Scientist: The target is a cupin type-2 domain-containing protein. The site is formed mostly by its strands and adjoining loops, and the binder is a 92-residue minibinder.

The target sequence is: MEIMKEKLSDAIKIQEKSIVSRQIIKKPSGNITLFAFDKDESLTEHTSPYEALVQIVKGRMTVTIGGNTFQVEEGEIILLPPNIPHGLVALEQTVMLLTMIK

The starting binder is: GIVVEPEVSGNEAEITVRVSSSPEPYRLLITQEGDRIVVKPLEEPPGVKVSLILIQPDEENGISRVTLDIRDREGTVRRTVEVLMPHLSTIV

How do they meet?

Colleague: Every structure and outcome here is computed rather than measured. The binder's fourth strand pairs, backbone to backbone, with the target strand carrying Ile19 and Ser21. Its fifth strand lies along target Leu43, Thr44 and His46, and its C-terminal loop reaches target Phe35, Leu43 and Met100.

Scientist: Binder Val39, in the fourth strand, makes a backbone hydrogen bond with target Ile19. What does Val39Gln do?

Colleague: Predicted binding is unchanged, so valine stays. Glutamine keeps that bond and rests against Ile19. Among other shifts, binder Val92 gains contact with target Phe35, while binder Leu52 loses target Leu43 and Thr44. The gains and losses may cancel.

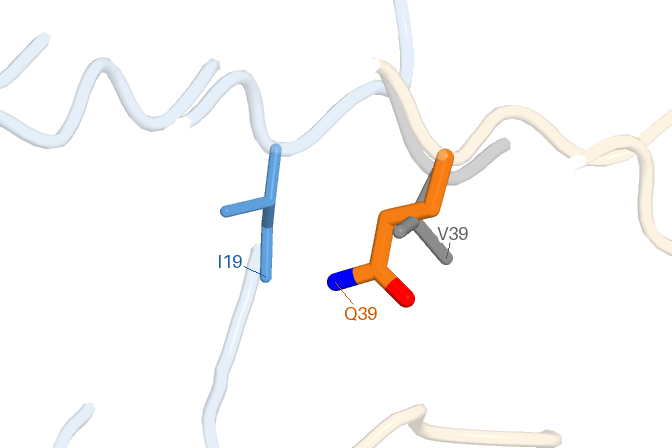
Val39Gln beside target Ile19, with the old side chain in gray, the new one in orange and the target in blue. Only one of the repeated predictions is pictured each time, with dashes for its possible hydrogen bonds; the text follows the consensus of the predictions, so the two can differ.

Scientist: Binder Thr90, in the C-terminal loop, only grazes target Gln23 and Asn31. How does Thr90Ile fare?

Colleague: Predicted binding is greatly improved, and this becomes the best design so far. Ile90 settles against target Phe35 and Leu43, taking over from binder Ile91. Binder Val92 now touches both as well, and its backbone hydrogen-bonds to target His86, though binder Asp69 loses contact with target Thr44. A nonpolar side chain probably suits this hydrophobic patch better than threonine's hydroxyl, and seems to reseat the whole tail.

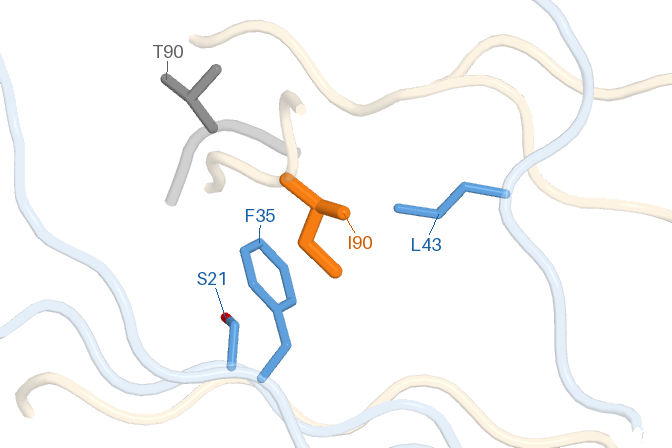
Thr90Ile, with the old binder laid onto the new pose, near target Ser21, Phe35 and Leu43.

Scientist: Binder Ile91 now only brushes target Phe35, Leu98 and Met100. What about Ile91Asn?

Colleague: The swap is predicted to be harmless, but brings no gain and isn't kept. Asparagine has only glancing contact with target His46, Leu98 and Met100, so the position appears to contribute little.

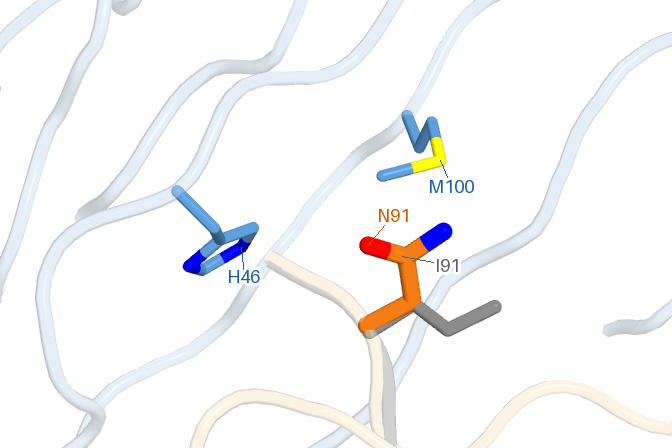
Ile91Asn with target His46 and Met100.

Scientist: Binder Pro41, in the fourth strand, rests against target Lys17. What happens with Pro41Thr?

Colleague: It is computed to be favorable and is carried forward. Thr41 forms a backbone hydrogen bond with Lys17. Unlike proline, threonine has a backbone NH and suits an extended strand, which probably lets the pairing run further. That apparently outweighs losing binder Glu44's salt bridge to Lys17 and binder Lys40's packing against target Ser18.

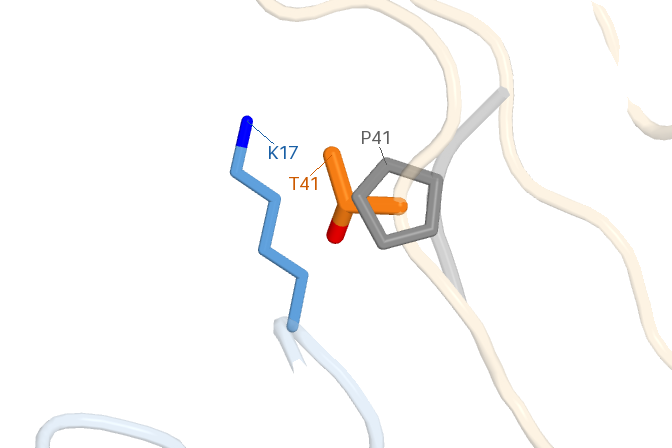
Pro41Thr next to target Lys17.

Scientist: In the fifth strand, binder Ile53 touches target Thr44 and His46. How does Ile53Val compare?

Colleague: This variant is a better predicted binder and becomes the best design so far. Valine keeps the His46 contact and gives up Thr44, which now hydrogen-bonds to binder Asp69. The shorter side chain may leave room for that bond while keeping the branched shape that strands favor.

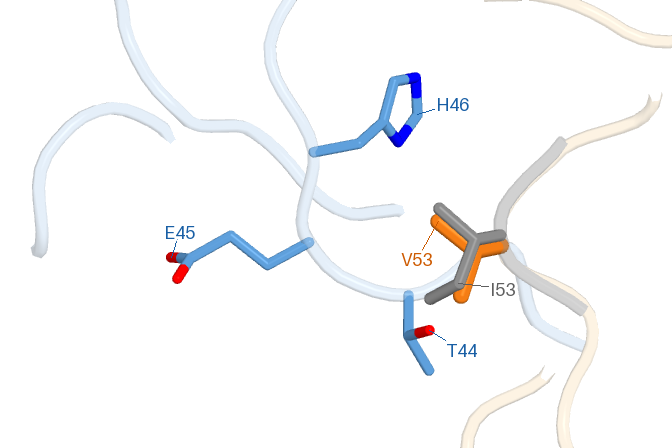
Ile53Val alongside target Thr44, Glu45 and His46.

Scientist: Binder Asp35, in a loop, has a salt bridge with target Arg22 and a backbone hydrogen bond with target Gln23. What does Asp35Glu do?

Colleague: Predicted binding is unchanged, and aspartate stays. Glutamate preserves both interactions and also leans on Gln23. The loop seems able to accommodate the same charge on a slightly longer arm.

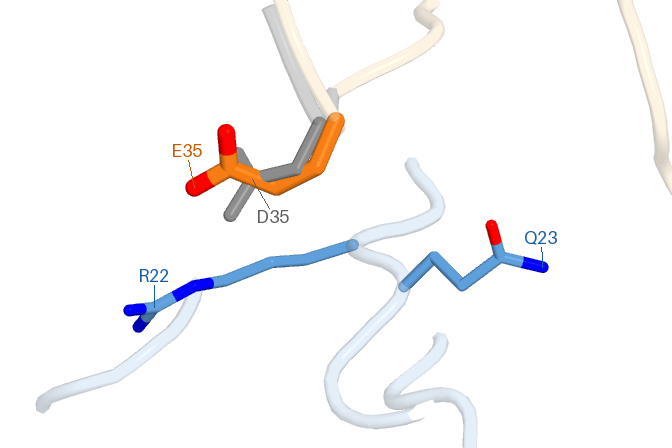
Asp35Glu with target Arg22 and Gln23.

Scientist: And Asp35Tyr, replacing that same partner of target Arg22 and Gln23?

Colleague: That is a far poorer predicted binder, and it is set aside. The binder can't be placed on the target with confidence, so there are no contacts to explain the drop. One possibility is that a bulky aromatic ring fits badly in this loop.

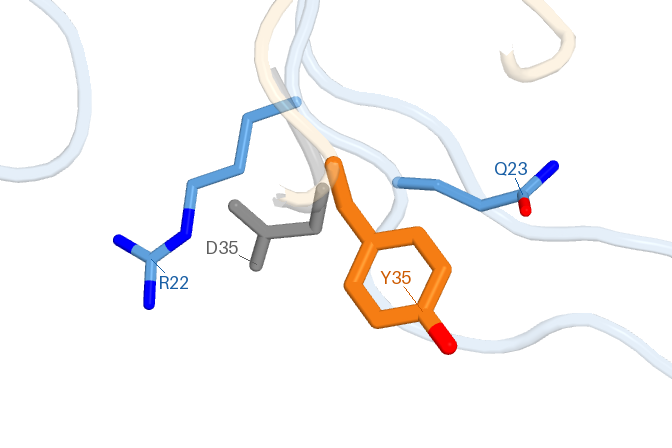
Asp35Tyr with target Arg22 and Gln23.

Scientist: Binder Arg36, in the fourth strand, hydrogen-bonds to the backbone of target Ala11 and lies against target Arg22, another positive charge. What about Arg36Glu?

Colleague: It is computed to be neutral, so arginine remains. Glutamate touches target Val20 instead, with no salt bridge to Arg22. Any relief from charge repulsion may be offset by losing arginine's contacts.

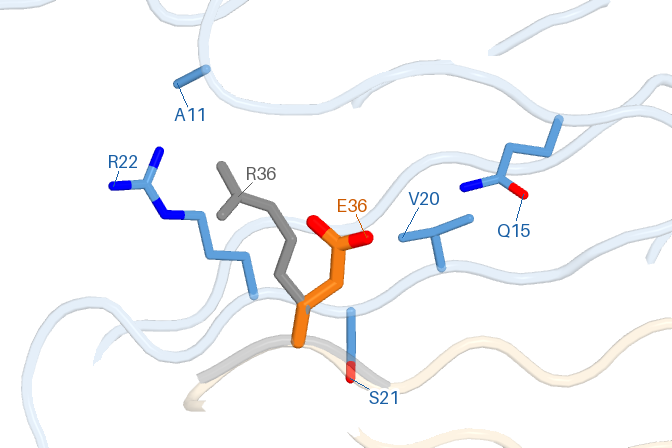
Arg36Glu among target Ala11, Gln15, Val20, Ser21 and Arg22.

Scientist: Back at binder Val39, with its backbone bond to target Ile19, how does Val39Phe do?

Colleague: Predicted binding is about the same, and valine is retained. The backbone bond persists, and contacts appear elsewhere: binder Asp35 packs against target Arg22, binder Ser89's backbone bonds to target Ser21, and binder Ile90 touches Ile19. As with glutamine, the position seems to work mainly through its backbone.

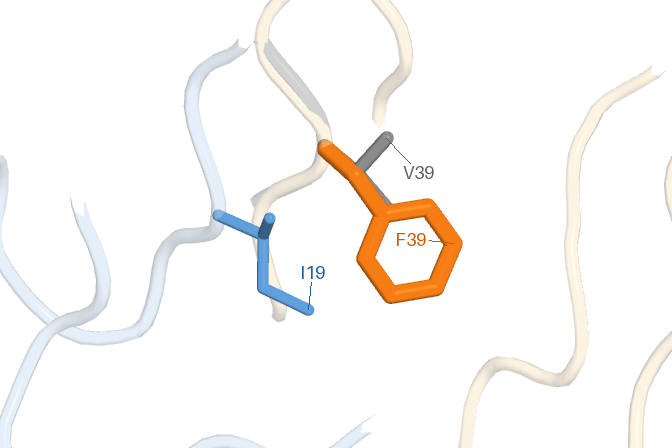
Val39Phe beside target Ile19.

Scientist: Its strand neighbor, binder Val38, sits against target Gln15 and Val20. What comes of Val38Met?

Colleague: The variant is neither a better nor a poorer predicted binder, so it isn't adopted. Methionine keeps Val20 and exchanges Gln15 for target Ser18, which looks like an even trade between nonpolar side chains.

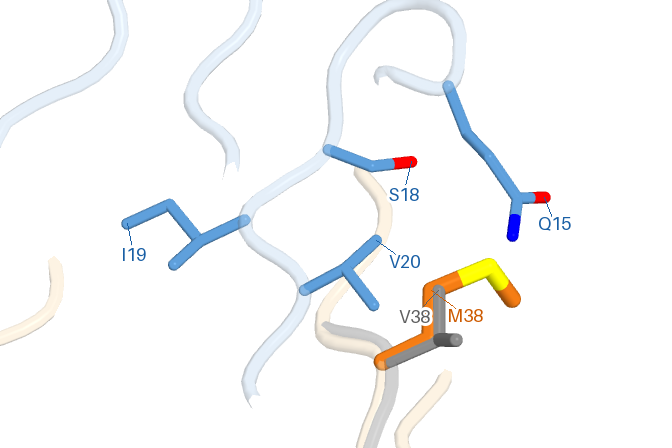
Val38Met near target Gln15, Ser18, Ile19 and Val20.

Scientist: Binder Arg36 still meets target Ala11 and Arg22. What does Arg36Tyr give?

Colleague: Predicted binding is unchanged, and arginine stays. Tyrosine lies against Arg22 and hydrogen-bonds to it, but the Ala11 bond goes, as does binder Asp35's salt bridge to Arg22. One way of engaging Arg22 may simply replace another.

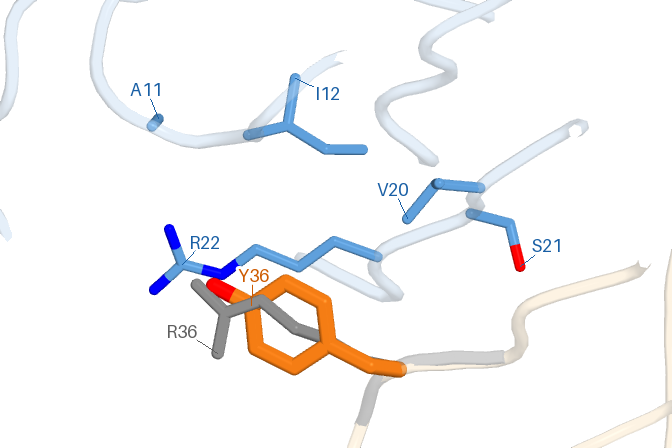
Arg36Tyr among target Ala11, Ile12, Val20, Ser21 and Arg22.

Scientist: Binder Lys40, in the fourth strand, now just skims target Glu16, Lys17 and Ser18. What happens with Lys40Gly?

Colleague: It is predicted to be harmless, though it isn't carried forward. Glycine stays in faint contact with Lys17 and Ser18. Since the whole side chain can go, the lysine probably does little at the interface.

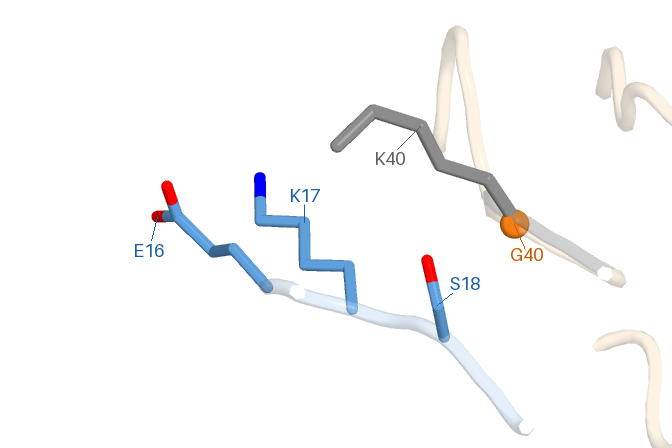
Lys40Gly with target Glu16, Lys17 and Ser18.

Scientist: In the tail, binder Ile91 lies at the fringe of target Phe35, Leu98 and Met100. How about Ile91Gln?

Colleague: That swap is computed to be neutral, and isoleucine remains. Glutamine brushes the same residues just as lightly. Together with asparagine, it suggests that this position is too loosely packed for polarity to matter.

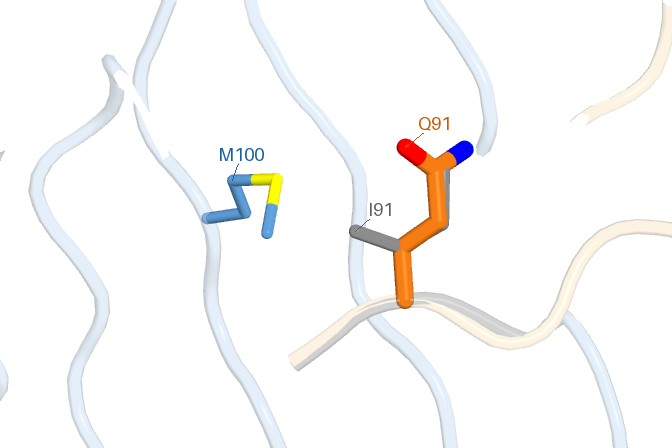
Ile91Gln near target Met100.

Scientist: Next door, binder Ile90 is nestled against target Phe35 and Leu43. What does Ile90Leu do?

Colleague: Predicted binding is unchanged, so isoleucine stays. Leucine keeps both contacts and also reaches target Ser21. The patch seems to want a hydrophobic side chain of about this size, with either branching pattern.

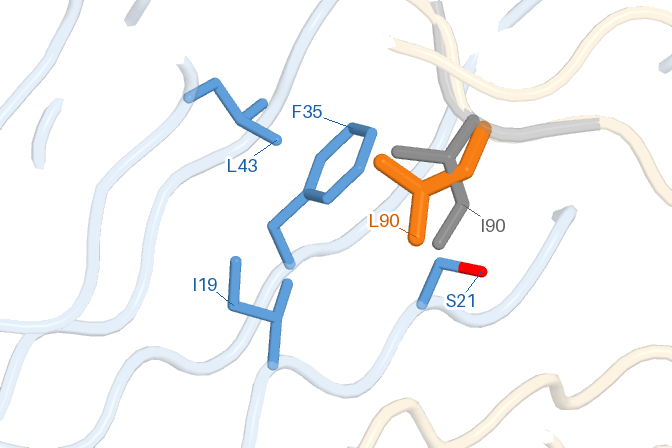
Ile90Leu with target Ile19, Ser21, Phe35 and Leu43.

Scientist: Returning to binder Asp35, with its salt bridge to target Arg22 and backbone bond to target Gln23, what about Asp35Ser?

Colleague: It is predicted to be harmless, with no gain to justify keeping it. Serine loses the salt bridge, but holds the backbone bond and rests against Gln23. The negative charge therefore looks dispensable, and tyrosine's trouble more likely comes from its size or shape.

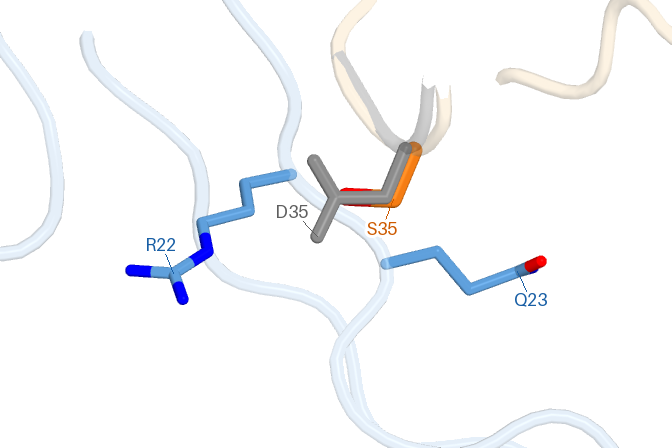
Asp35Ser with target Arg22 and Gln23.

Scientist: Binder Lys40 has only its slight contact with target Glu16, Lys17 and Ser18. How does Lys40Val fare?

Colleague: It is computed to be neutral, and lysine is retained. Valine skims the same residues. Although valine generally favors strands and glycine doesn't, they fare alike, so this side chain seems to matter little.

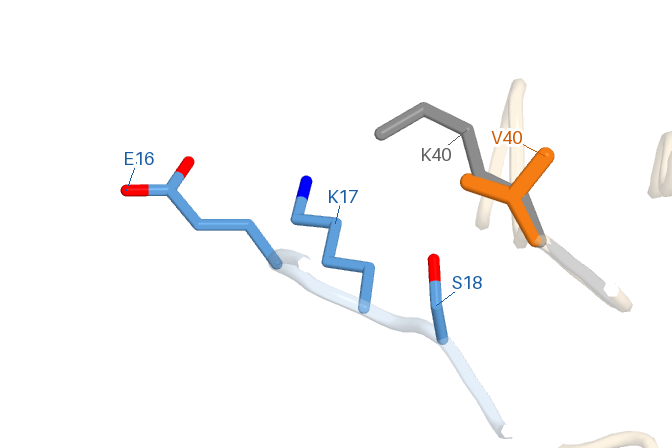
Lys40Val with target Glu16, Lys17 and Ser18.

Scientist: Binder Lys49, in the fifth strand, has no consistent contact with the target. What does Lys49Arg change?

Colleague: Predicted binding stays about level, so lysine remains. Arginine does hydrogen-bond to the backbone of target Asp40, but a bond at the rim of the interface may be worth little when water can compete for it.

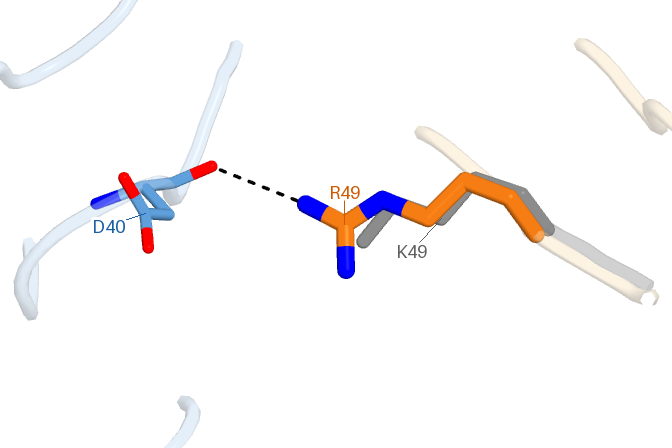
Lys49Arg beside target Asp40.

Scientist: In the same strand, binder Leu52 lies against target Leu43 and makes a backbone hydrogen bond with target Thr44. What about Leu52Gln?

Colleague: Predicted binding is reduced, and leucine stays. Glutamine keeps the backbone pairing and adds further hydrogen bonding with Thr44, but loses the packing against Leu43. A polar amide probably can't replace that leucine-to-leucine contact.

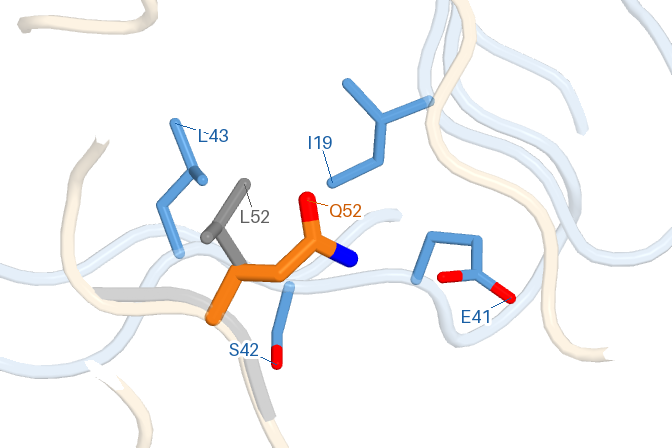
Leu52Gln near target Ile19, Glu41, Ser42 and Leu43.

Scientist: Which variant is best overall?

Colleague: The one combining Thr90Ile, Pro41Thr and Ile53Val. It is a far better predicted binder than the start, and its interface is modeled with confidence.

Its sequence is: GIVVEPEVSGNEAEITVRVSSSPEPYRLLITQEGDRIVVKTLEEPPGVKVSLVLIQPDEENGISRVTLDIRDREGTVRRTVEVLMPHLSIIV

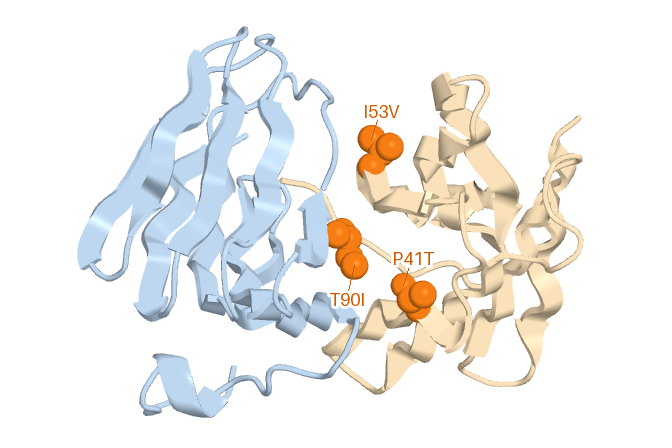
The whole final complex, with the target in pale blue, the binder in pale orange and the side chains that differ from the start as orange spheres.

Scientist: So what does this target want from a binder?

Colleague: The predictions favor hydrophobic cover for target Phe35 and Leu43, with isoleucine or leucine at binder position 90 and leucine at 52. Binder Val92, though never varied, joins that patch, reaches target Leu88, Met96 and Leu98, and bonds through its backbone to target His46 and His86.

They also favor extended backbone pairing, from binder positions 35, 37, 39 and 41 to target Gln23, Ser21, Ile19 and Lys17 respectively, with threonine preferred to proline at 41. At binder position 53, valine is preferred to isoleucine against target His46, and at 35, aspartate, glutamate and serine all serve.

Binder positions 36, 38, 39, 40, 49 and 91 tolerate the swaps tried without predicted gain, even where new contacts appear. What the predictions disfavor in the binder is a bulky tyrosine at 35, or a polar side chain where the hydrophobic patch needs covering, such as glutamine at 52 or threonine at 90.